The target is the bacterial UPF0102 protein SAMN05660330_01058, or possibly one domain of it, and the binder is a 71-residue minibinder. All structures and binding effects described here are computed, not measured, and may be mistaken.

Target sequence: MLNRLQLLGKNGEKRAAGFLKRNGFKLVEQNFRCRYGEIDIIAYDGPCLVFVEVKTRSSNDYGNPLSAVTARKQQQICKAAQLFLAQKNLYHCQVRFDVVAVLHQKGQPPRIDLVKNAFEYCL

Starting design: SLLELKMHVERFKEKYKRIVKGGKKVTEEDVKKFWDKHIPEKEKEEIREVLRAMGLTEEDFYEVMASVLNQ

Backbone model:
């Protein structure tokens, strides 16, 4: 049985994926895992390969889902992205790192915001 | 750079396939053993330099190679 945070995160990722598709992104992979962690969504926005971090919260959480991804998390995502590019032979792709913020609201559809170029490619 | 890494990945892949025959799944440990035994120290240093510039480790290279060799 999934706990509340796992269910919220899983629901948030599903909603983020739908939002991205509705906004013209072509999904490539979800939940890519490597030794540095997981990249939630990988998708094309036109010619650009985008690595997406999904941040979720409910109305009962005090955290800001639009808070800057920590420097440590940025490094983890960048390293994971490099491994993905190397493993998939995608050495020439234009790359971008985005954040999708999902706010679950009781009795309402969630609010979903896309922050393009949320942080720079670390290499 | 990613392009420098690509060169080394392709070179390693060709060497591996020429020397190691068989269709068994390749592990990171298998890649490390091959690295230790068959890769000249000068080439190891070149690969290490590329990885360090990218913030990556030898273990990252082993993971990439295991993935590539199992495709």

The binder lies against a target helix spanning Lys79 to Lys88 and the loops nearby. From its first helix, Leu2 rests on target Leu85 and Tyr91, and Lys6 on Tyr91. Binder Met54, Gly55 and Leu56 meet the target around Lys79 and Gln82. Along the binder's fourth helix, Asp60 engages target Tyr36, Val64 covers Ala86, and Ser67 lies against Gln87. Target Arg35 forms salt bridges with binder Glu28, Asp60 and Glu63. Each step edits the incumbent, the best design so far, and is compared with it.

## Step 1: positions 3 and 63

Changing leucine 3 to methionine and glutamate 63 to arginine probably gives a better binder, by prediction. Leu3 only grazes target Tyr91 and His92, whereas Met3 settles against His92. Arg63 gives up the salt bridge to target Arg35, but hydrogen-bonds to Gln87 and the Arg33 backbone while lying against Cys34 and Gln87. Binder Ser67 also gains a hydrogen bond to the Gln87 backbone. The edits cannot be credited separately, and both are carried forward.

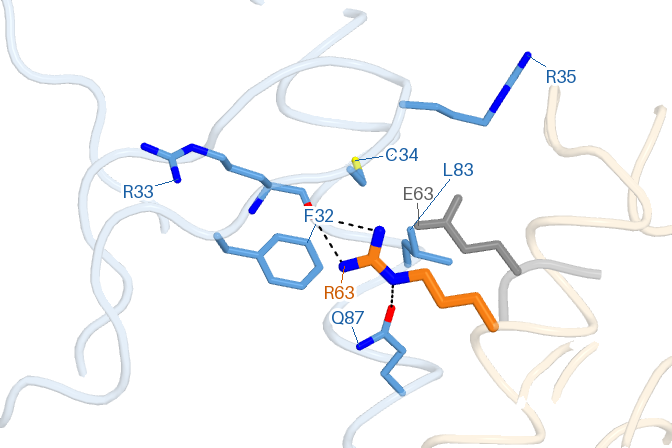
Glutamate 63 to arginine, with the old side chain gray, the new one orange, and target residues including Arg33, Cys34, Arg35 and Gln87 blue. Only one of the repeated predictions is pictured each time, with dashes for its possible hydrogen bonds; the description keeps to bonds found in a majority of the models.

## Step 2: position 64

What valine 64 to leucine produces is much weaker predicted binding. Val64 sits on target Ala86, but the variant has no reliable placement on the target. Leucine branches farther from the backbone, and its shape may fit this spot poorly. The incumbent stays.

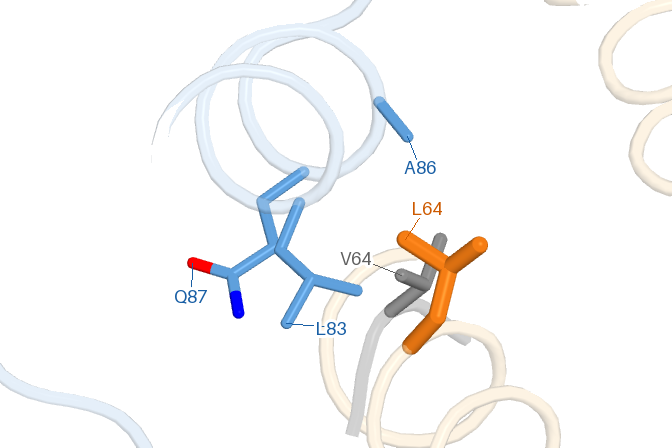
Valine 64 to leucine, beside target Leu83, Ala86 and Gln87.

## Step 3: positions 2 and 68

With leucine 2 to valine and valine 68 to alanine, predicted binding goes down sharply. Leu2 covers target Leu85 and Tyr91, while Val68 skims Ala86 and Gln87. Both edits shorten nonpolar side chains, which may leave these surfaces uncovered, but the resulting complex is too uncertain to show this. Neither is kept.

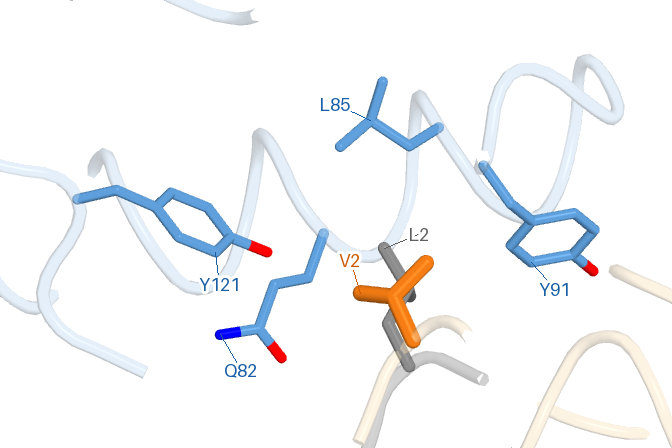
Leucine 2 to valine, near target Leu85 and Tyr91.

## Step 4: positions 54 and 71

The computed call for methionine 54 to glutamine with glutamine 71 to tyrosine is a large loss. In the incumbent, Met54 leans on target Gln82, and Gln71 hydrogen-bonds to the Gln87 backbone. The variant finds no dependable binding position. Either the added polarity at 54 or the lost amide at 71 could be responsible.

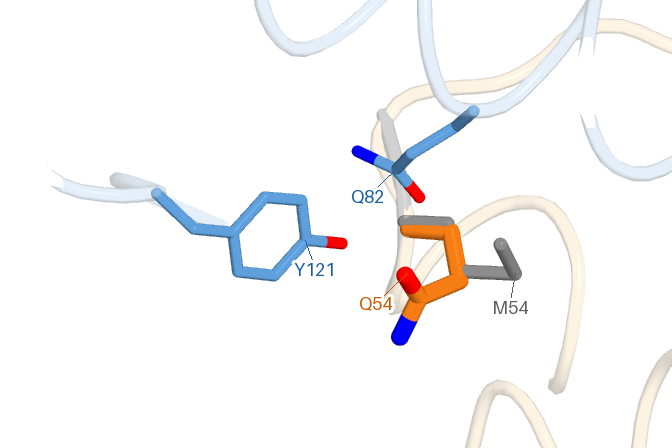
Methionine 54 to glutamine near target Gln82 and Tyr121, with the variant laid onto the incumbent's pose.

## Step 5: positions 5 and 9

Leucine 5 to threonine with valine 9 to isoleucine is predicted to be strongly unfavorable for binding. Leu5 just reaches target Ala86, and Val9 just reaches Tyr91. Such light contacts do not explain why the variant's placement becomes uncertain. Both edits are dropped.

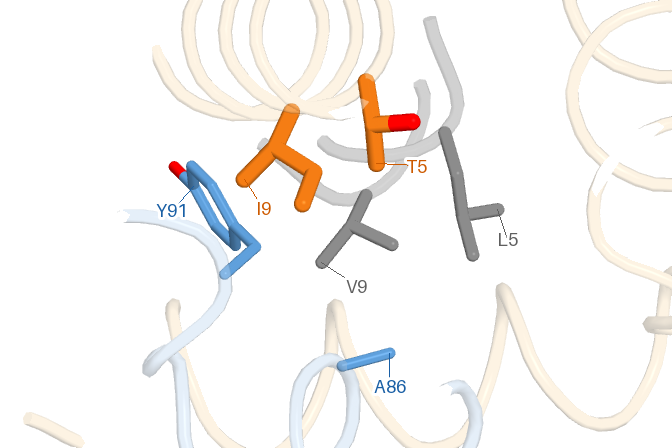
Leucine 5 to threonine and valine 9 to isoleucine, near target Ala86 and Tyr91.

## Step 6: position 5

Carrying leucine 5 to methionine alone, the binder is greatly impaired in predicted binding. Again no convincing complex emerges, although Leu5 makes only glancing contact with target Ala86. Since methionine is also nonpolar, leucine's particular shape may matter, perhaps for the binder's own packing. Leu5 remains.

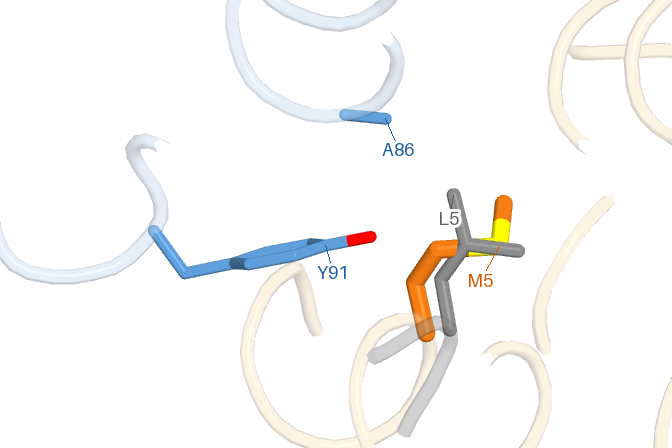
Leucine 5 to methionine, near target Ala86 and Tyr91.

## Step 7: positions 10 and 63

Glutamate 10 to glutamine with arginine 63 to lysine is computed to make a far worse binder. Position 10 loses a faint contact with target Asn89. Lys63 merely brushes Gln87, without arginine's hydrogen bonds or its contact with Cys34. Lysine keeps the charge but lacks the broad guanidinium group, a plausible cause, though the edits are not separated. Both are discarded.

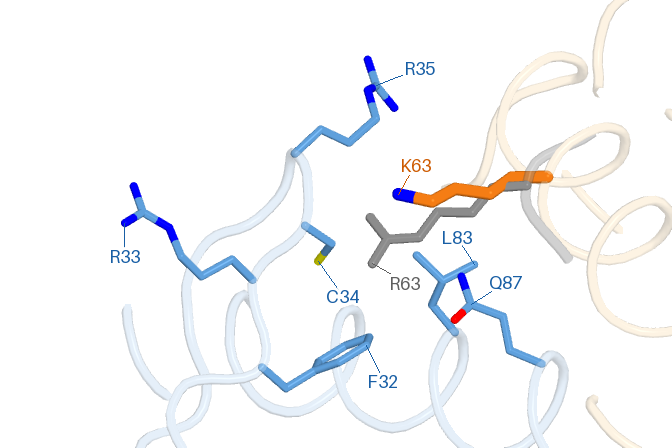
Arginine 63 to lysine, facing target Arg33, Cys34 and Gln87.

## Step 8: positions 2 and 63

Leucine 2 to lysine, paired with arginine 63 to lysine, produces far weaker modelled binding. The variant cannot be placed with confidence. It adds a charge where Leu2 meets target Leu85 and Tyr91, and removes the arginine that links Arg33 and Gln87. Either could be costly, and the incumbent stands.

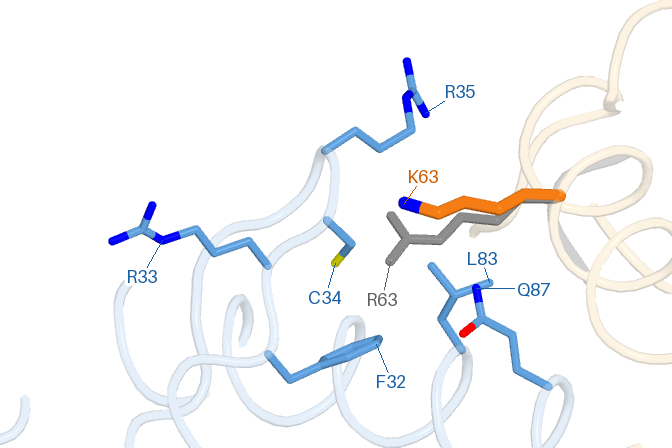
Arginine 63 to lysine, with target Arg33, Cys34, Arg35 and Gln87.

## Step 9: positions 2 and 55

If leucine 2 to valine is combined with glycine 55 to valine, expected binding falls steeply. In the incumbent, Gly55 makes a backbone hydrogen bond to target Tyr36 from a loop. Valine could restrict that loop, while Val2 offers less reach toward target Leu85 and Tyr91. No trustworthy complex is available to tell these apart, and neither edit is kept.

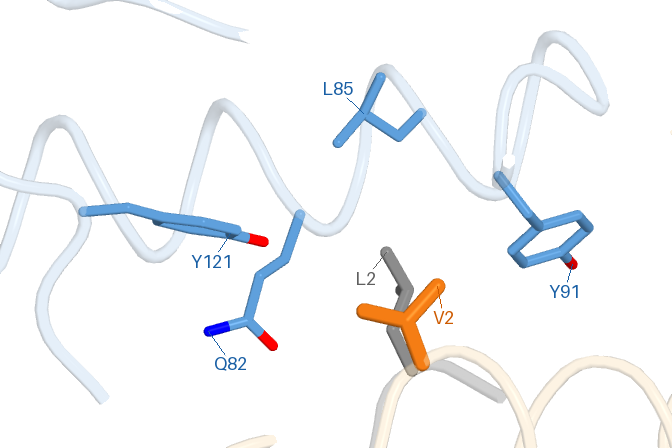
Leucine 2 to valine, beside target Gln82, Leu85 and Tyr91.

## Step 10: positions 10 and 64

The predicted call for glutamate 10 to aspartate with valine 64 to isoleucine is a gain. Asp10 has no lasting target contact, whereas Ile64 keeps the contact with target Ala86 and extends to Leu83. Unlike leucine in step 2, isoleucine retains valine's branching next to the backbone while adding a carbon. That fit is the likelier explanation, although it is not isolated. Both edits enter the incumbent.

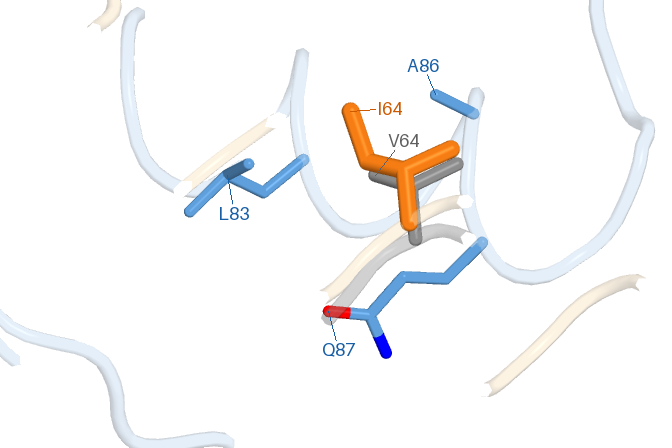
Valine 64 to isoleucine, against target Leu83 and Ala86.

## Step 11: position 57

Threonine 57 to valine is modelled as favorable for binding. Thr57, in a binder loop, only skirts target Arg35 and Tyr36. Val57 rests on Arg35 and makes a backbone hydrogen bond to Tyr36, and binder Met54 gains a backbone hydrogen bond to target Gln82. Replacing a hydroxyl with a methyl may let the loop seat more closely. The edit is carried forward.

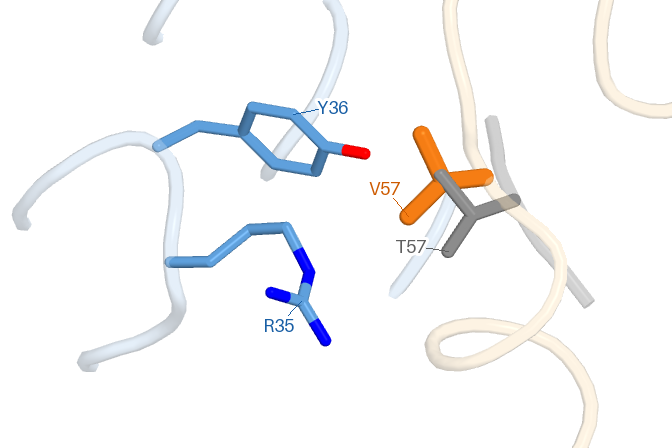
Threonine 57 to valine, beside target Arg35 and Tyr36.

## Step 12: positions 54 and 60

With methionine 54 to glutamine and aspartate 60 to glutamine, the binder is severely impaired in predicted binding. Met54 lies on target Gln82, while Asp60 forms a salt bridge with Arg35 and hydrogen-bonds to Tyr36. Neutral glutamine cannot supply that salt bridge, but the variant's position is unresolved and either edit may contribute. Both are dropped.

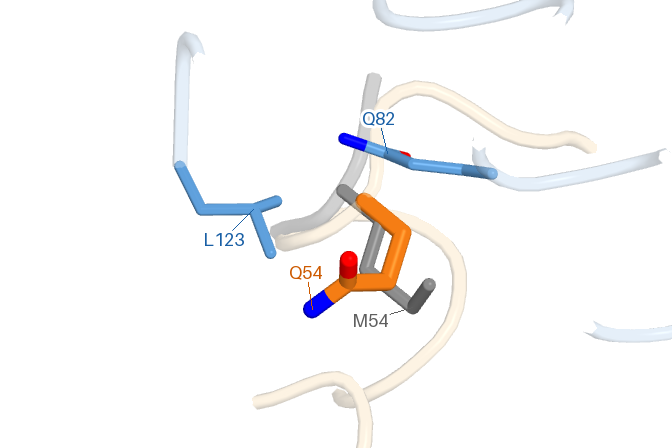
Methionine 54 to glutamine, near target Gln82 and Leu123.

## Step 13: positions 60 and 64

Aspartate 60 to glycine with isoleucine 64 to leucine is expected to give a much worse binder. No credible arrangement on the target results. Glycine removes the side chain that holds target Arg35 and Tyr36, and may loosen the helix. Leucine, already unfavorable in step 2, replaces the isoleucine covering Leu83 and Ala86. The incumbent is retained.

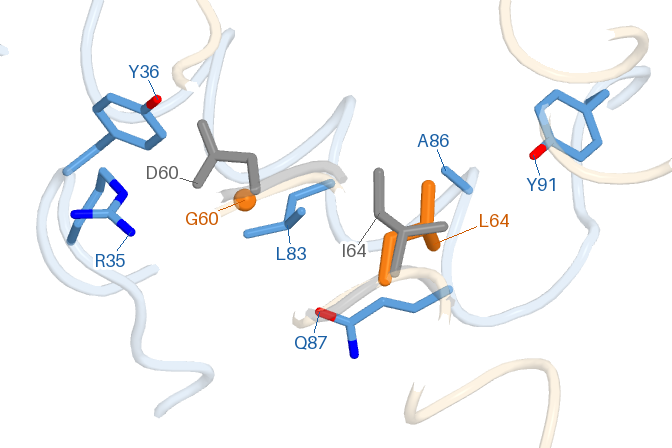
Aspartate 60 to glycine and isoleucine 64 to leucine near target Arg35, Tyr36, Leu83 and Ala86, with the variant laid onto the incumbent's pose.

## Step 14: positions 56 and 60

Leucine 56 to methionine with aspartate 60 to glutamate produces weaker predicted binding. Both new residues keep contact with target Tyr36 and reach Leu83, and the Arg35 salt bridge survives. However, the hydrogen bond from position 60 to Tyr36 disappears, as does that from the binder's Met54 backbone to target Gln82. The longer side chains may disturb the local geometry. Neither is kept.

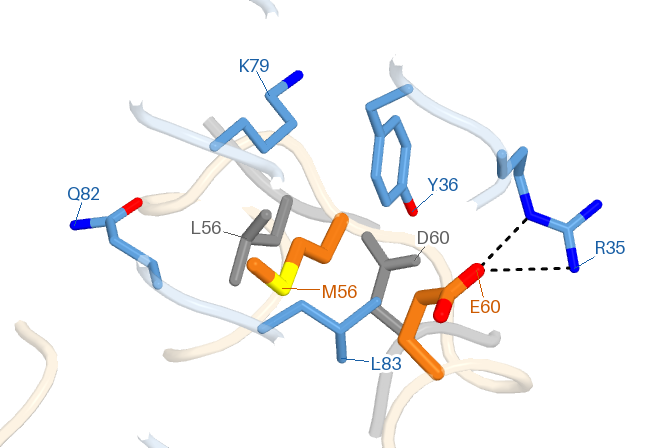
Leucine 56 to methionine and aspartate 60 to glutamate, near target Arg35, Tyr36 and Leu83.

## Step 15: positions 9 and 59

On changing valine 9 to tyrosine and glutamate 59 to aspartate, computed binding drops a long way. Val9 is only marginally in touch with target Tyr91, as Glu59 is with Arg35, and the variant has no well-defined placement. A bulky ring could crowd the first helix, but the contacts do not explain the result. The incumbent stays.

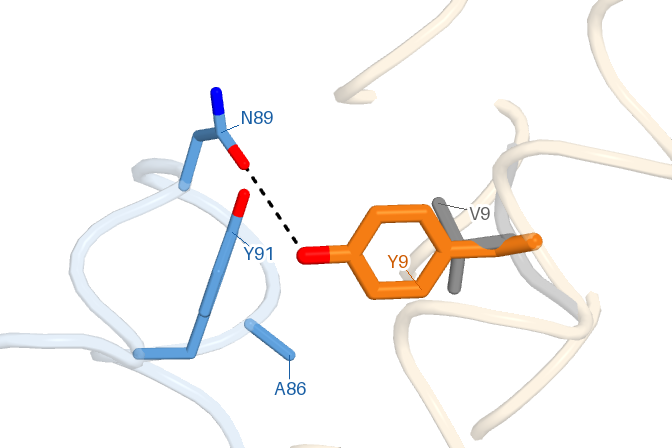
Valine 9 to tyrosine, near target Ala86, Asn89 and Tyr91.

## Step 16: position 56

The modelled call for leucine 56 to lysine is a large loss. Leu56 lies against target Tyr36, whereas the variant cannot be docked reliably. A positive charge probably suits this spot poorly, with an aromatic ring adjacent and target Lys79 nearby. Leu56 is retained.

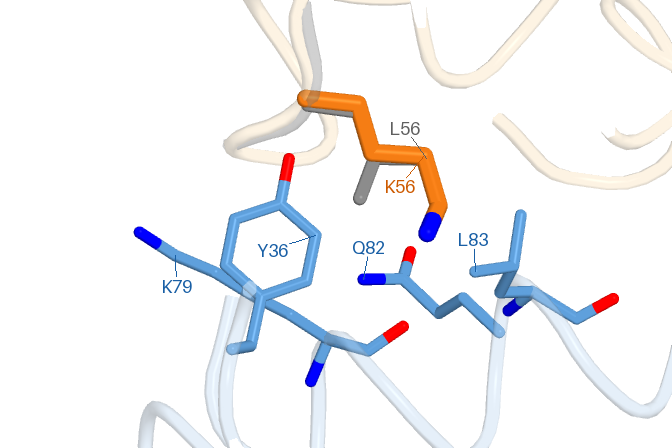
Leucine 56 to lysine near target Tyr36, Lys79 and Leu83, with the variant laid onto the incumbent's pose.

## The final design

The best design is the incumbent from step 11: SLMELKMHVDRFKEKYKRIVKGGKKVTEEDVKKFWDKHIPEKEKEEIREVLRAMGLVEEDFYRIMASVLNQ

It carries Met3, Asp10, Val57, Arg63 and Ile64. Its interface is modelled with confidence, and its predicted binding is far better than that of the start.

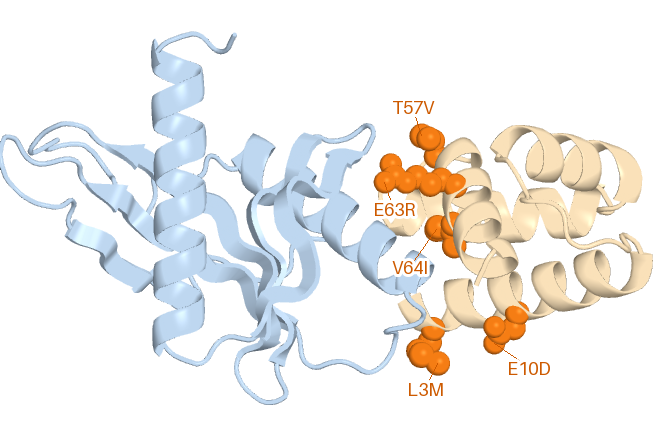
The final complex, with the target pale blue, the binder pale orange, and side chains that differ from the start as orange spheres.

## What the target wants

The predictions favor nonpolar side chains of particular shapes: binder Leu2 on target Leu85 and Tyr91, Met3 on His92, Met54 on Gln82, Leu56 on Tyr36, Val57 on Arg35, and Ile64 on Leu83 and Ala86. For polar contacts, they favor a short acid at binder position 60, holding target Arg35 and Tyr36, and arginine at 63, spanning the Arg33 backbone and Gln87. Binder Gly55 adds a backbone hydrogen bond to target Lys79, and Ser67 and Gln71 bond to the Gln87 backbone.

Single edits support valine over threonine at 57, and argue against leucine at 64, methionine at 5 and lysine at 56. On the weaker evidence of paired edits, the predictions also discourage replacing binder Leu2, Val9, Met54 or Asp60, and substituting lysine for Arg63.